The target is a bacterial Rrf2 family transcriptional regulator.

Target sequence: MFSKACEYGIRATLHIAAQSLQGKRVVLPEIAKAIDSPEPFTAKILQQLAKNKLVQSNKGPNGGFSISEKDLERIKLKDLVLAIDGEGLFTECGLGLKTCDELAPCPIHHTFKPIRTQIIAMLETTSLKTLSSQLEAGDAVLKV

Starting binder: NINSPAGKIFARLLALENELKSALRELVRQGKIKGISEEEVMRRVRKFFAPMLRLFAYGEKLNQ

Here is the predicted structure of the unmutated complex.
């Protein structure tokens, strides 16, 4: 279950990460504009990310959202998915089919499970710093 | 750029999607998938992968 909230949450986080690599904080309206998302929806996602300590939220005139240099290396994409969508992507049938159960396996589950495992591995090994460096170089990968 | 981290992930996701589609077509051919059309199965596979593919697309657009 890779929800719209998760997709936009990752895009928002990567934008914040790219700005943090330049030593900059970024405010909600700028984030919302960068990812083409309504401010209220974006605010809800950012509140959730801040609650899970995946972004830093600072108040006041010089405030905004940032990610520390340590967290840019430490945080993986899996951490974002867990914070926004929970464990569903990692444990459930992602195709919305009636039953995918280890004890009563359907043929689709047997085919899907190895693929899901490989997706999880990619999410576990992909840091914010790795992806955000491409965004800083002016690539448009996240504008979609 | 396929050699970038995002490009490598994108290419791998495409390969995984094609692998899943291919395997599920075989299950449909064998009559092992019931209560759902092949077309709907493939639509669900695409729906599952599309958000990830959009995220990792380097300079490309995916099903907007």
């Amino acid at each position: 279950m890779f929800s719209k909230a998760c997709e936009y949450g990752i895009r928002a986080t990567l934008h914040i990460a790219a700005q943090s690599l330049q030593g900059k904080r970024v405010v909600l309206p700028e984030i919302a504009k960068a990812i083409d998302s309504p401010e209220p929806f974006t605010a809800k996602i950012l509140q959730q990310l801040a609650k899970n300590k995946l972004v830093q939220s600072n108040k006041g005139p010089n405030g905004g959202f940032s990610i520390s240099e340590k967290d840019l290396e430490r945080i993986k994409l899996k951490d974002l998915v867990l914070a926004i969508d929970g464990e569903g992507l990692f444990t459930e049938c992602g195709l919305g089919l009636k039953t995918c159960d280890e004890l009563a396996p359907c043929p689709i589950h047997h085919t899907f499970k190895p693929i899901r495992t490989q997706i999880i591995a990619m999410l576990e090994t992909t840091s914010l710093k790795t992806l955000s460096s491409q965004l800083e170089a002016g690539d448009a990968v996240l504008k979609v | 750029n396929i050699n970038s981290p995002a490009g490598k992930i994108f290419a791998r996701l495409l390969a995984l999607e094609n692998e899943l589609k291919s395997a599920l077509r075989e299950l449909v051919r064998q009559g092992k998938i019931k209560g759902i059309s092949e077309e709907e199965v493939m639509r669900r596979v695409r729906k599952f992968f599309a958000p990830m593919l959009r995220l990792f697309a380097y300079g490309e657009k995916l099903n907007q």

All structures and binding changes here are computed, not measured.

## Candidate 1

What happens to predicted affinity when L24→V and I36→V enter the starting binder, our first reference?

Result: Predicted affinity holds steady, so the reference stays. In binder helix 1, L24 rests against target I108 and T111, which the shorter valine no longer reliably reaches. Binder A23, L27 and V41 pick up contacts with that patch, perhaps compensating. Loop position 36 only grazes target L97 either way.

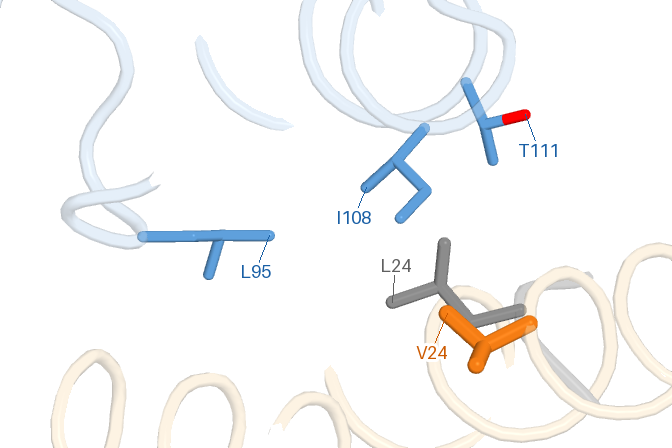
L24→V near target L95, I108 and T111, with the old side chain gray, the new one orange and target residues blue. Here and below, any dashes link polar atoms that lie close in one sampled model; some don't hold up in repeat predictions, and the text doesn't count them.

## Candidate 2

Going by the prediction, would I regret ordering N1→S with Y58→F?

Result: No, predicted binding improves, and this becomes the reference. Binder position 1 makes no lasting contact either way. In helix 2, Y58 lies against target D139 and V141, whereas F58 meets L135. Dropping the hydroxyl may suit that nonpolar neighbor, but neither substitution is tested alone.

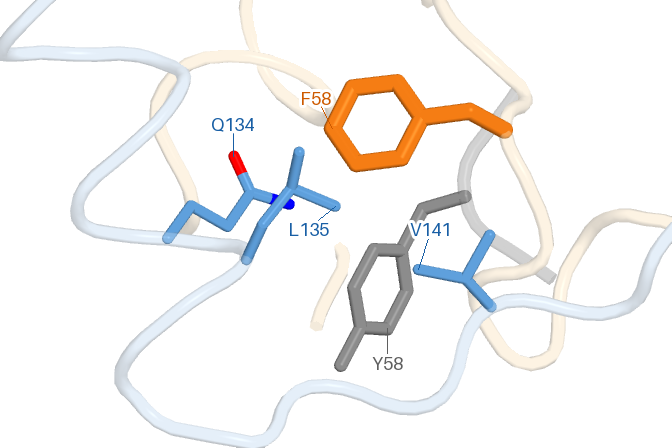
Y58→F near target Q134, L135 and V141, with the old binder overlaid on the new pose.

## Candidate 3

True or false: the G59→A variant and the reference are predicted to bind about equally?

Result: False; the variant is predicted to bind better and becomes the reference. In binder helix 2, G59 skims target A140, while alanine lightly touches L14 and L131. The pose shifts: binder F56 gains packing on target L131 and binder R54 on target E7, though R54 also nears the like-charged target R11. Binder S4 and A6 lose their hydrogen bonds to target Q134. Alanine may help by steadying the helix and reseating it.

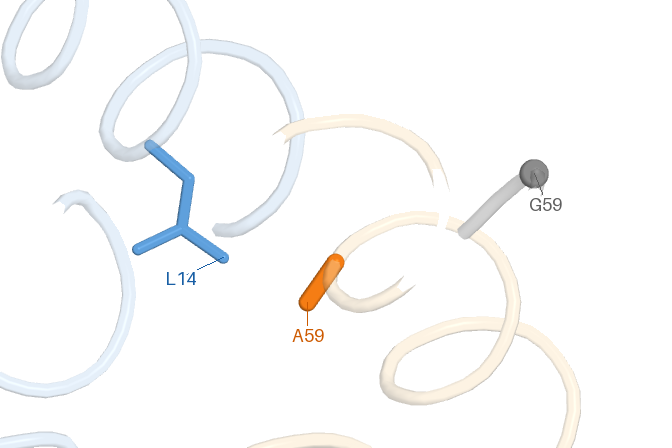
G59→A near target L14, with the old binder overlaid on the new pose.

## Candidate 4

With R46→E, is modelled binding tightened or loosened?

Result: Seemingly neither, and the reference stays. Neither side chain at this helix 2 position keeps contact with the target, which probably explains why the charge reversal is tolerated.

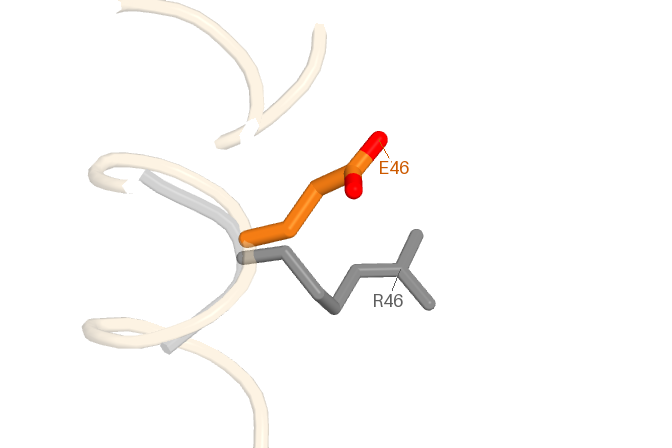
R46→E, with no target residue close enough to draw.

## Candidate 5

Does L55→V leave predicted affinity intact?

Result: Yes, predicted affinity is intact; the reference stays. In binder helix 2, L55 sits against target F2, I10 and R11. Valine keeps F2 and I10 and trades R11 for E7, apparently preserving enough nonpolar contact. Binder R12 loses its hydrogen bond to target Q118 without evident cost.

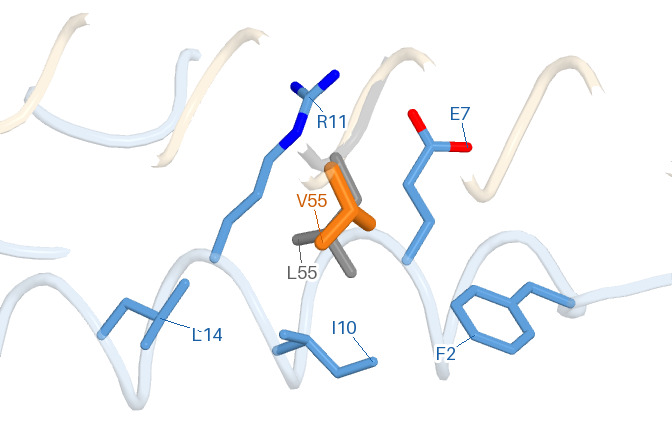
L55→V among target F2, E7, I10, R11 and L14.

## Candidate 6

What happens to computed affinity with N63→L?

Result: Computed affinity holds steady, leaving the reference in place. Near the end of binder helix 2, N63 hydrogen-bonds to the backbone of target L131. Leucine's side chain cannot do this, but its backbone bonds to target Q134, possibly an even exchange.

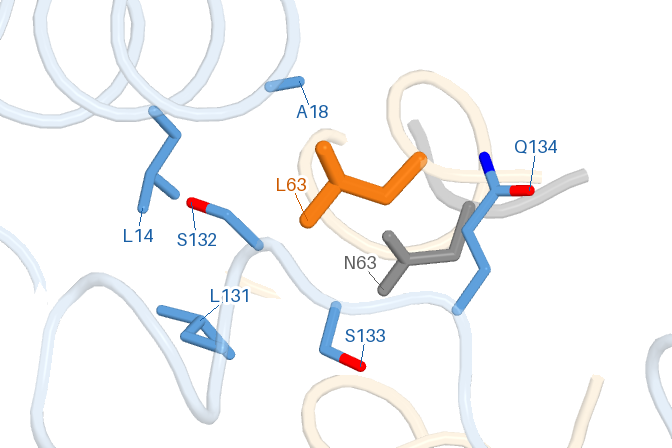
N63→L near target L14, A18 and L131 through Q134.

## Candidate 7

Is L16→M something I'd regret ordering, as far as predicted binding goes?

Result: Not really; predicted binding is unchanged, as is the reference. Both side chains reach from binder helix 1 to target I115 and Q118, so flexible, nonpolar methionine seems a fair stand-in. Binder I9 and L13 lose packing while F56 and N63 gain some.

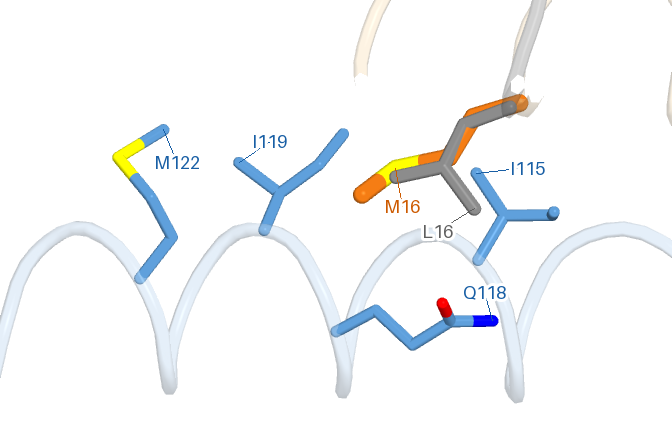
L16→M beside target I115, Q118, I119 and M122.

## Candidate 8

True or false: a variant with L55→F and L62→Y matches the reference in predicted binding?

Result: False; it is predicted to bind worse and is dropped. Both sites lie in binder helix 2. Phenylalanine at 55 keeps target I10 and R11 but swaps F2 for L131. Tyrosine at 62 replaces leucine's packing on target L14 and A18 with a hydrogen bond to H15. The rings may be too bulky, though their effects cannot be separated.

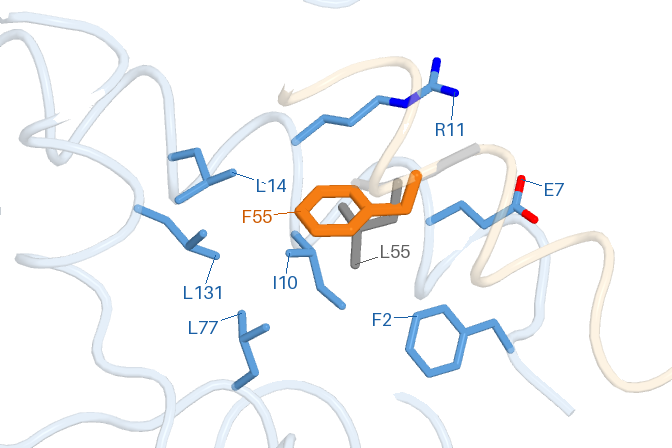
L55→F among target F2, E7, I10, R11, L14, L77 and L131.

## Candidate 9

Does F56→Y tighten or loosen modelled binding?

Result: It loosens it, by the look of the model, so F56 stays. Either ring reaches from binder helix 2 to target L77 and L131. Placing a hydroxyl among these leucines probably costs it water without supplying a partner. Binder K47 and R54 also lose packing on target M1 and E7, respectively.

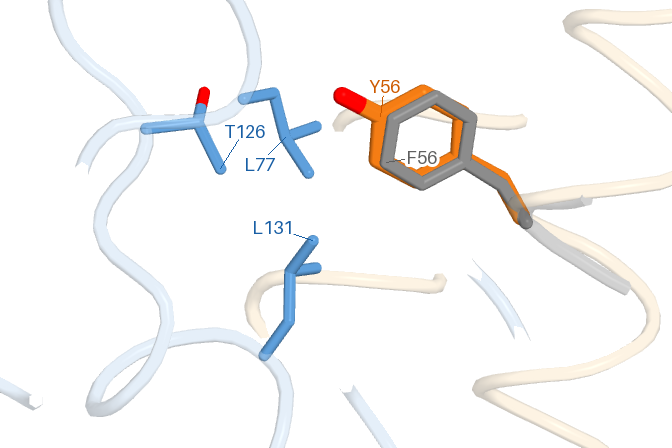
F56→Y beside target L77, T126 and L131.

## Candidate 10

Do K32→I and F58→M together leave predicted affinity intact?

Result: No, predicted affinity drops, and neither is kept. In the binder's loop, isoleucine sits more firmly on target P107 than K32 does. In helix 2, however, F58 now rests on target R11 and I35, and methionine holds neither. The pose shifts, and binder L20 leaves target T111. Losing the ring is a plausible cause, though it is not isolated.

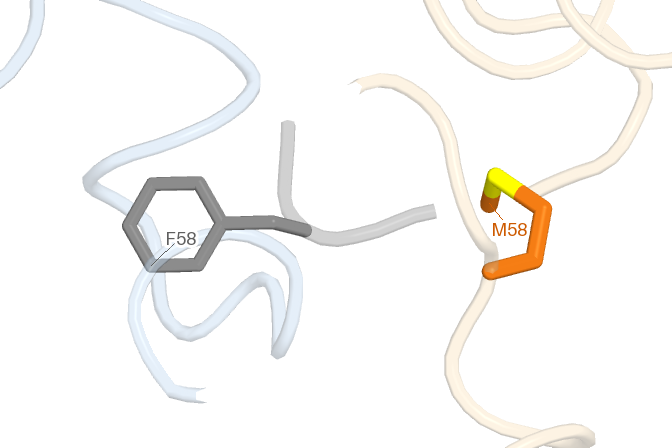
F58→M with the old binder overlaid on the new pose and no target residue near enough to draw.

## Candidate 11

What happens to predicted affinity when A6→N is introduced?

Result: Predicted affinity falls, so A6 stays. Early in binder helix 1, alanine just brushes target L131; asparagine packs against it and hydrogen-bonds to its backbone. Elsewhere some contacts form, while binder K47, R54 and F58 lose packing on target M1, E7 and I35, respectively. The local gain may disturb the wider fit, but the contacts do not settle this.

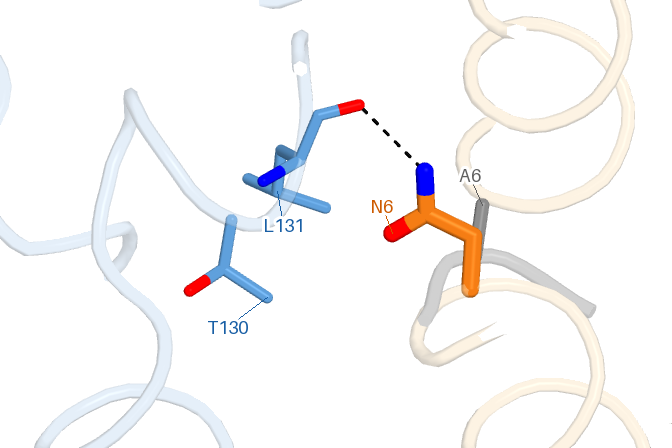
A6→N beside target T130 and L131.

## Candidate 12

Judging by the model, would I regret ordering R54→Y?

Result: Probably; predicted binding gets worse, and R54 stays. From binder helix 2, arginine forms a salt bridge with target E7, despite the positive target R11 nearby. Uncharged tyrosine finds no stable contact, and binder R12, F58 and L62 lose contacts too. The missing charge pair is a likely cause.

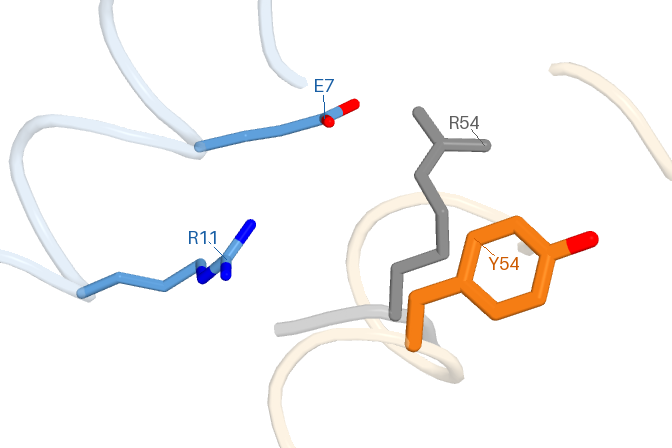
R54→Y near target E7 and R11.

## Candidate 13

True or false: the S4→V variant is predicted to bind about as well as the reference?

Result: False; it is predicted to bind far worse and is discarded. Binder S4, just before helix 1, only grazes target E136. Valine makes no lasting contact, and the pose shifts. So slight a contact does not explain the loss. Serine may instead cap the start of the helix, which valine's side chain cannot do.

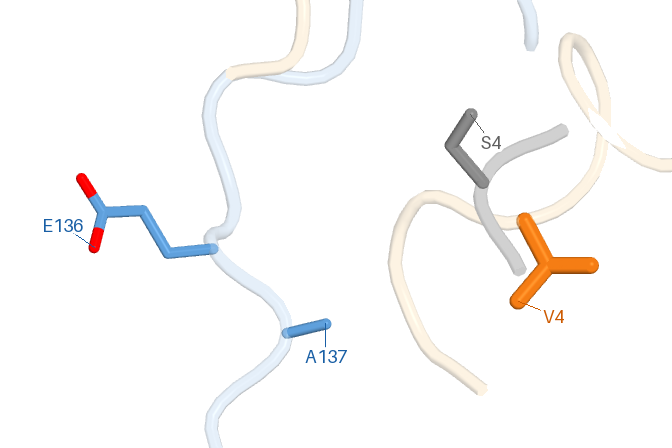
S4→V near target E136 and A137.

## Candidate 14

With K32→R, is predicted binding tightened or loosened?

Result: Seemingly neither, so the reference stands. Both long, positive side chains merely brush target P107 from the binder's loop, leaving the interface much as it is.

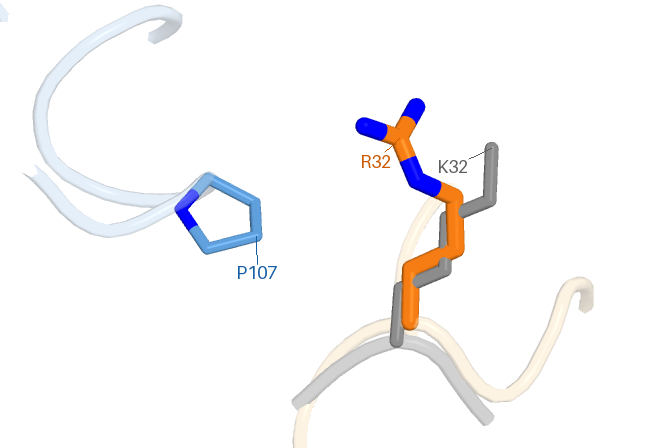
K32→R near target P107.

## Candidate 15

Does computed affinity remain intact with F49→M and P51→Q?

Result: No, computed affinity drops sharply, and the pair is discarded. In the reference's helix 2, F49 meets target I119 and P51 meets target F2. The variant cannot be placed reliably, so its contacts are unknown. Losing the aromatic ring or proline's backbone constraint could each disturb the fit.

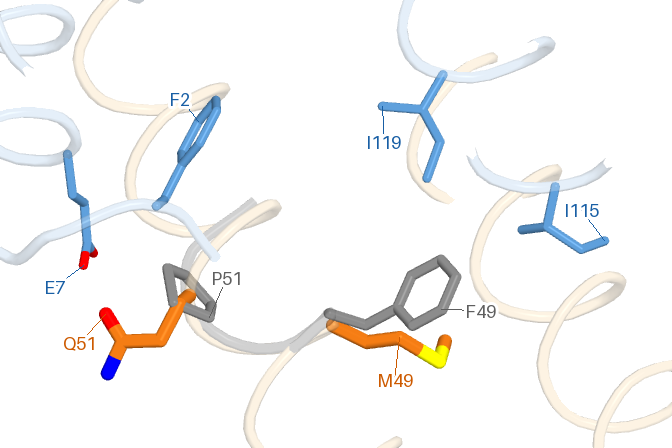
F49→M and P51→Q near target F2, E7, I115 and I119, with the variant overlaid on the earlier design's pose.

## Candidate 16

What happens to predicted affinity with R54→F?

Result: Predicted affinity falls, and the reference stays. Phenylalanine lies against target R11 but gives up the salt bridge to E7, while binder P51 and F58 lose target F2 and I35, respectively. As with tyrosine, a neutral ring seems unable to replace the charge pair.

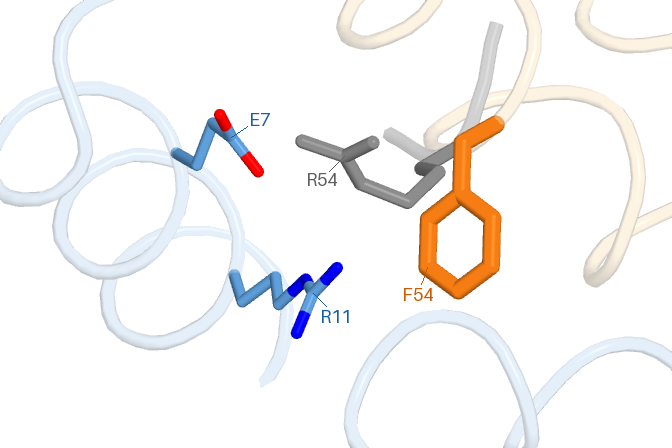
R54→F near target E7 and R11.

## What the predictions favor

The best design is candidate 3, which carries N1→S, Y58→F and G59→A and is predicted, with a confidently modelled interface, to bind far better than the start.

Final binder: SINSPAGKIFARLLALENELKSALRELVRQGKIKGISEEEVMRRVRKFFAPMLRLFAFAEKLNQ

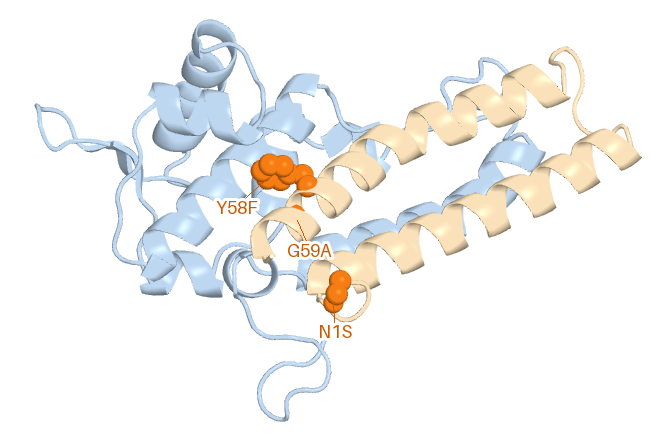
The final complex, with the target pale blue, the binder pale orange and side chains changed from the start as orange spheres.

The predictions favor a largely nonpolar face across both binder helices. In helix 1, I9, L13, L16, L20, L24 and L27 cover the target from P107 to T126. In helix 2, F48 contacts target L89, L95, F112 and I119, with binder F49, P51 and M52 covering target I119 and F2. Binder R12 and R44 add hydrogen bonds to target Q118 and the L95–G96 backbone, respectively. Many of these positions are never varied, so their importance is inferred from contacts.

Among tested binder positions, the predictions favor serine at 4, alanine at 6 and 59, arginine at 54 facing target E7, and phenylalanine at 56 against target L77 and L131. Paired substitutions also suggest keeping phenylalanine at 58 and aliphatic side chains at 55 and 62. Conservative changes at 16, 32 and 55 are tolerated, as are E46 and L63.

The changes to avoid, by these predictions, are valine at 4, asparagine at 6, neutral rings at 54, a hydroxyl at 56, aromatics at both 55 and 62, and replacing F49 and P51 together.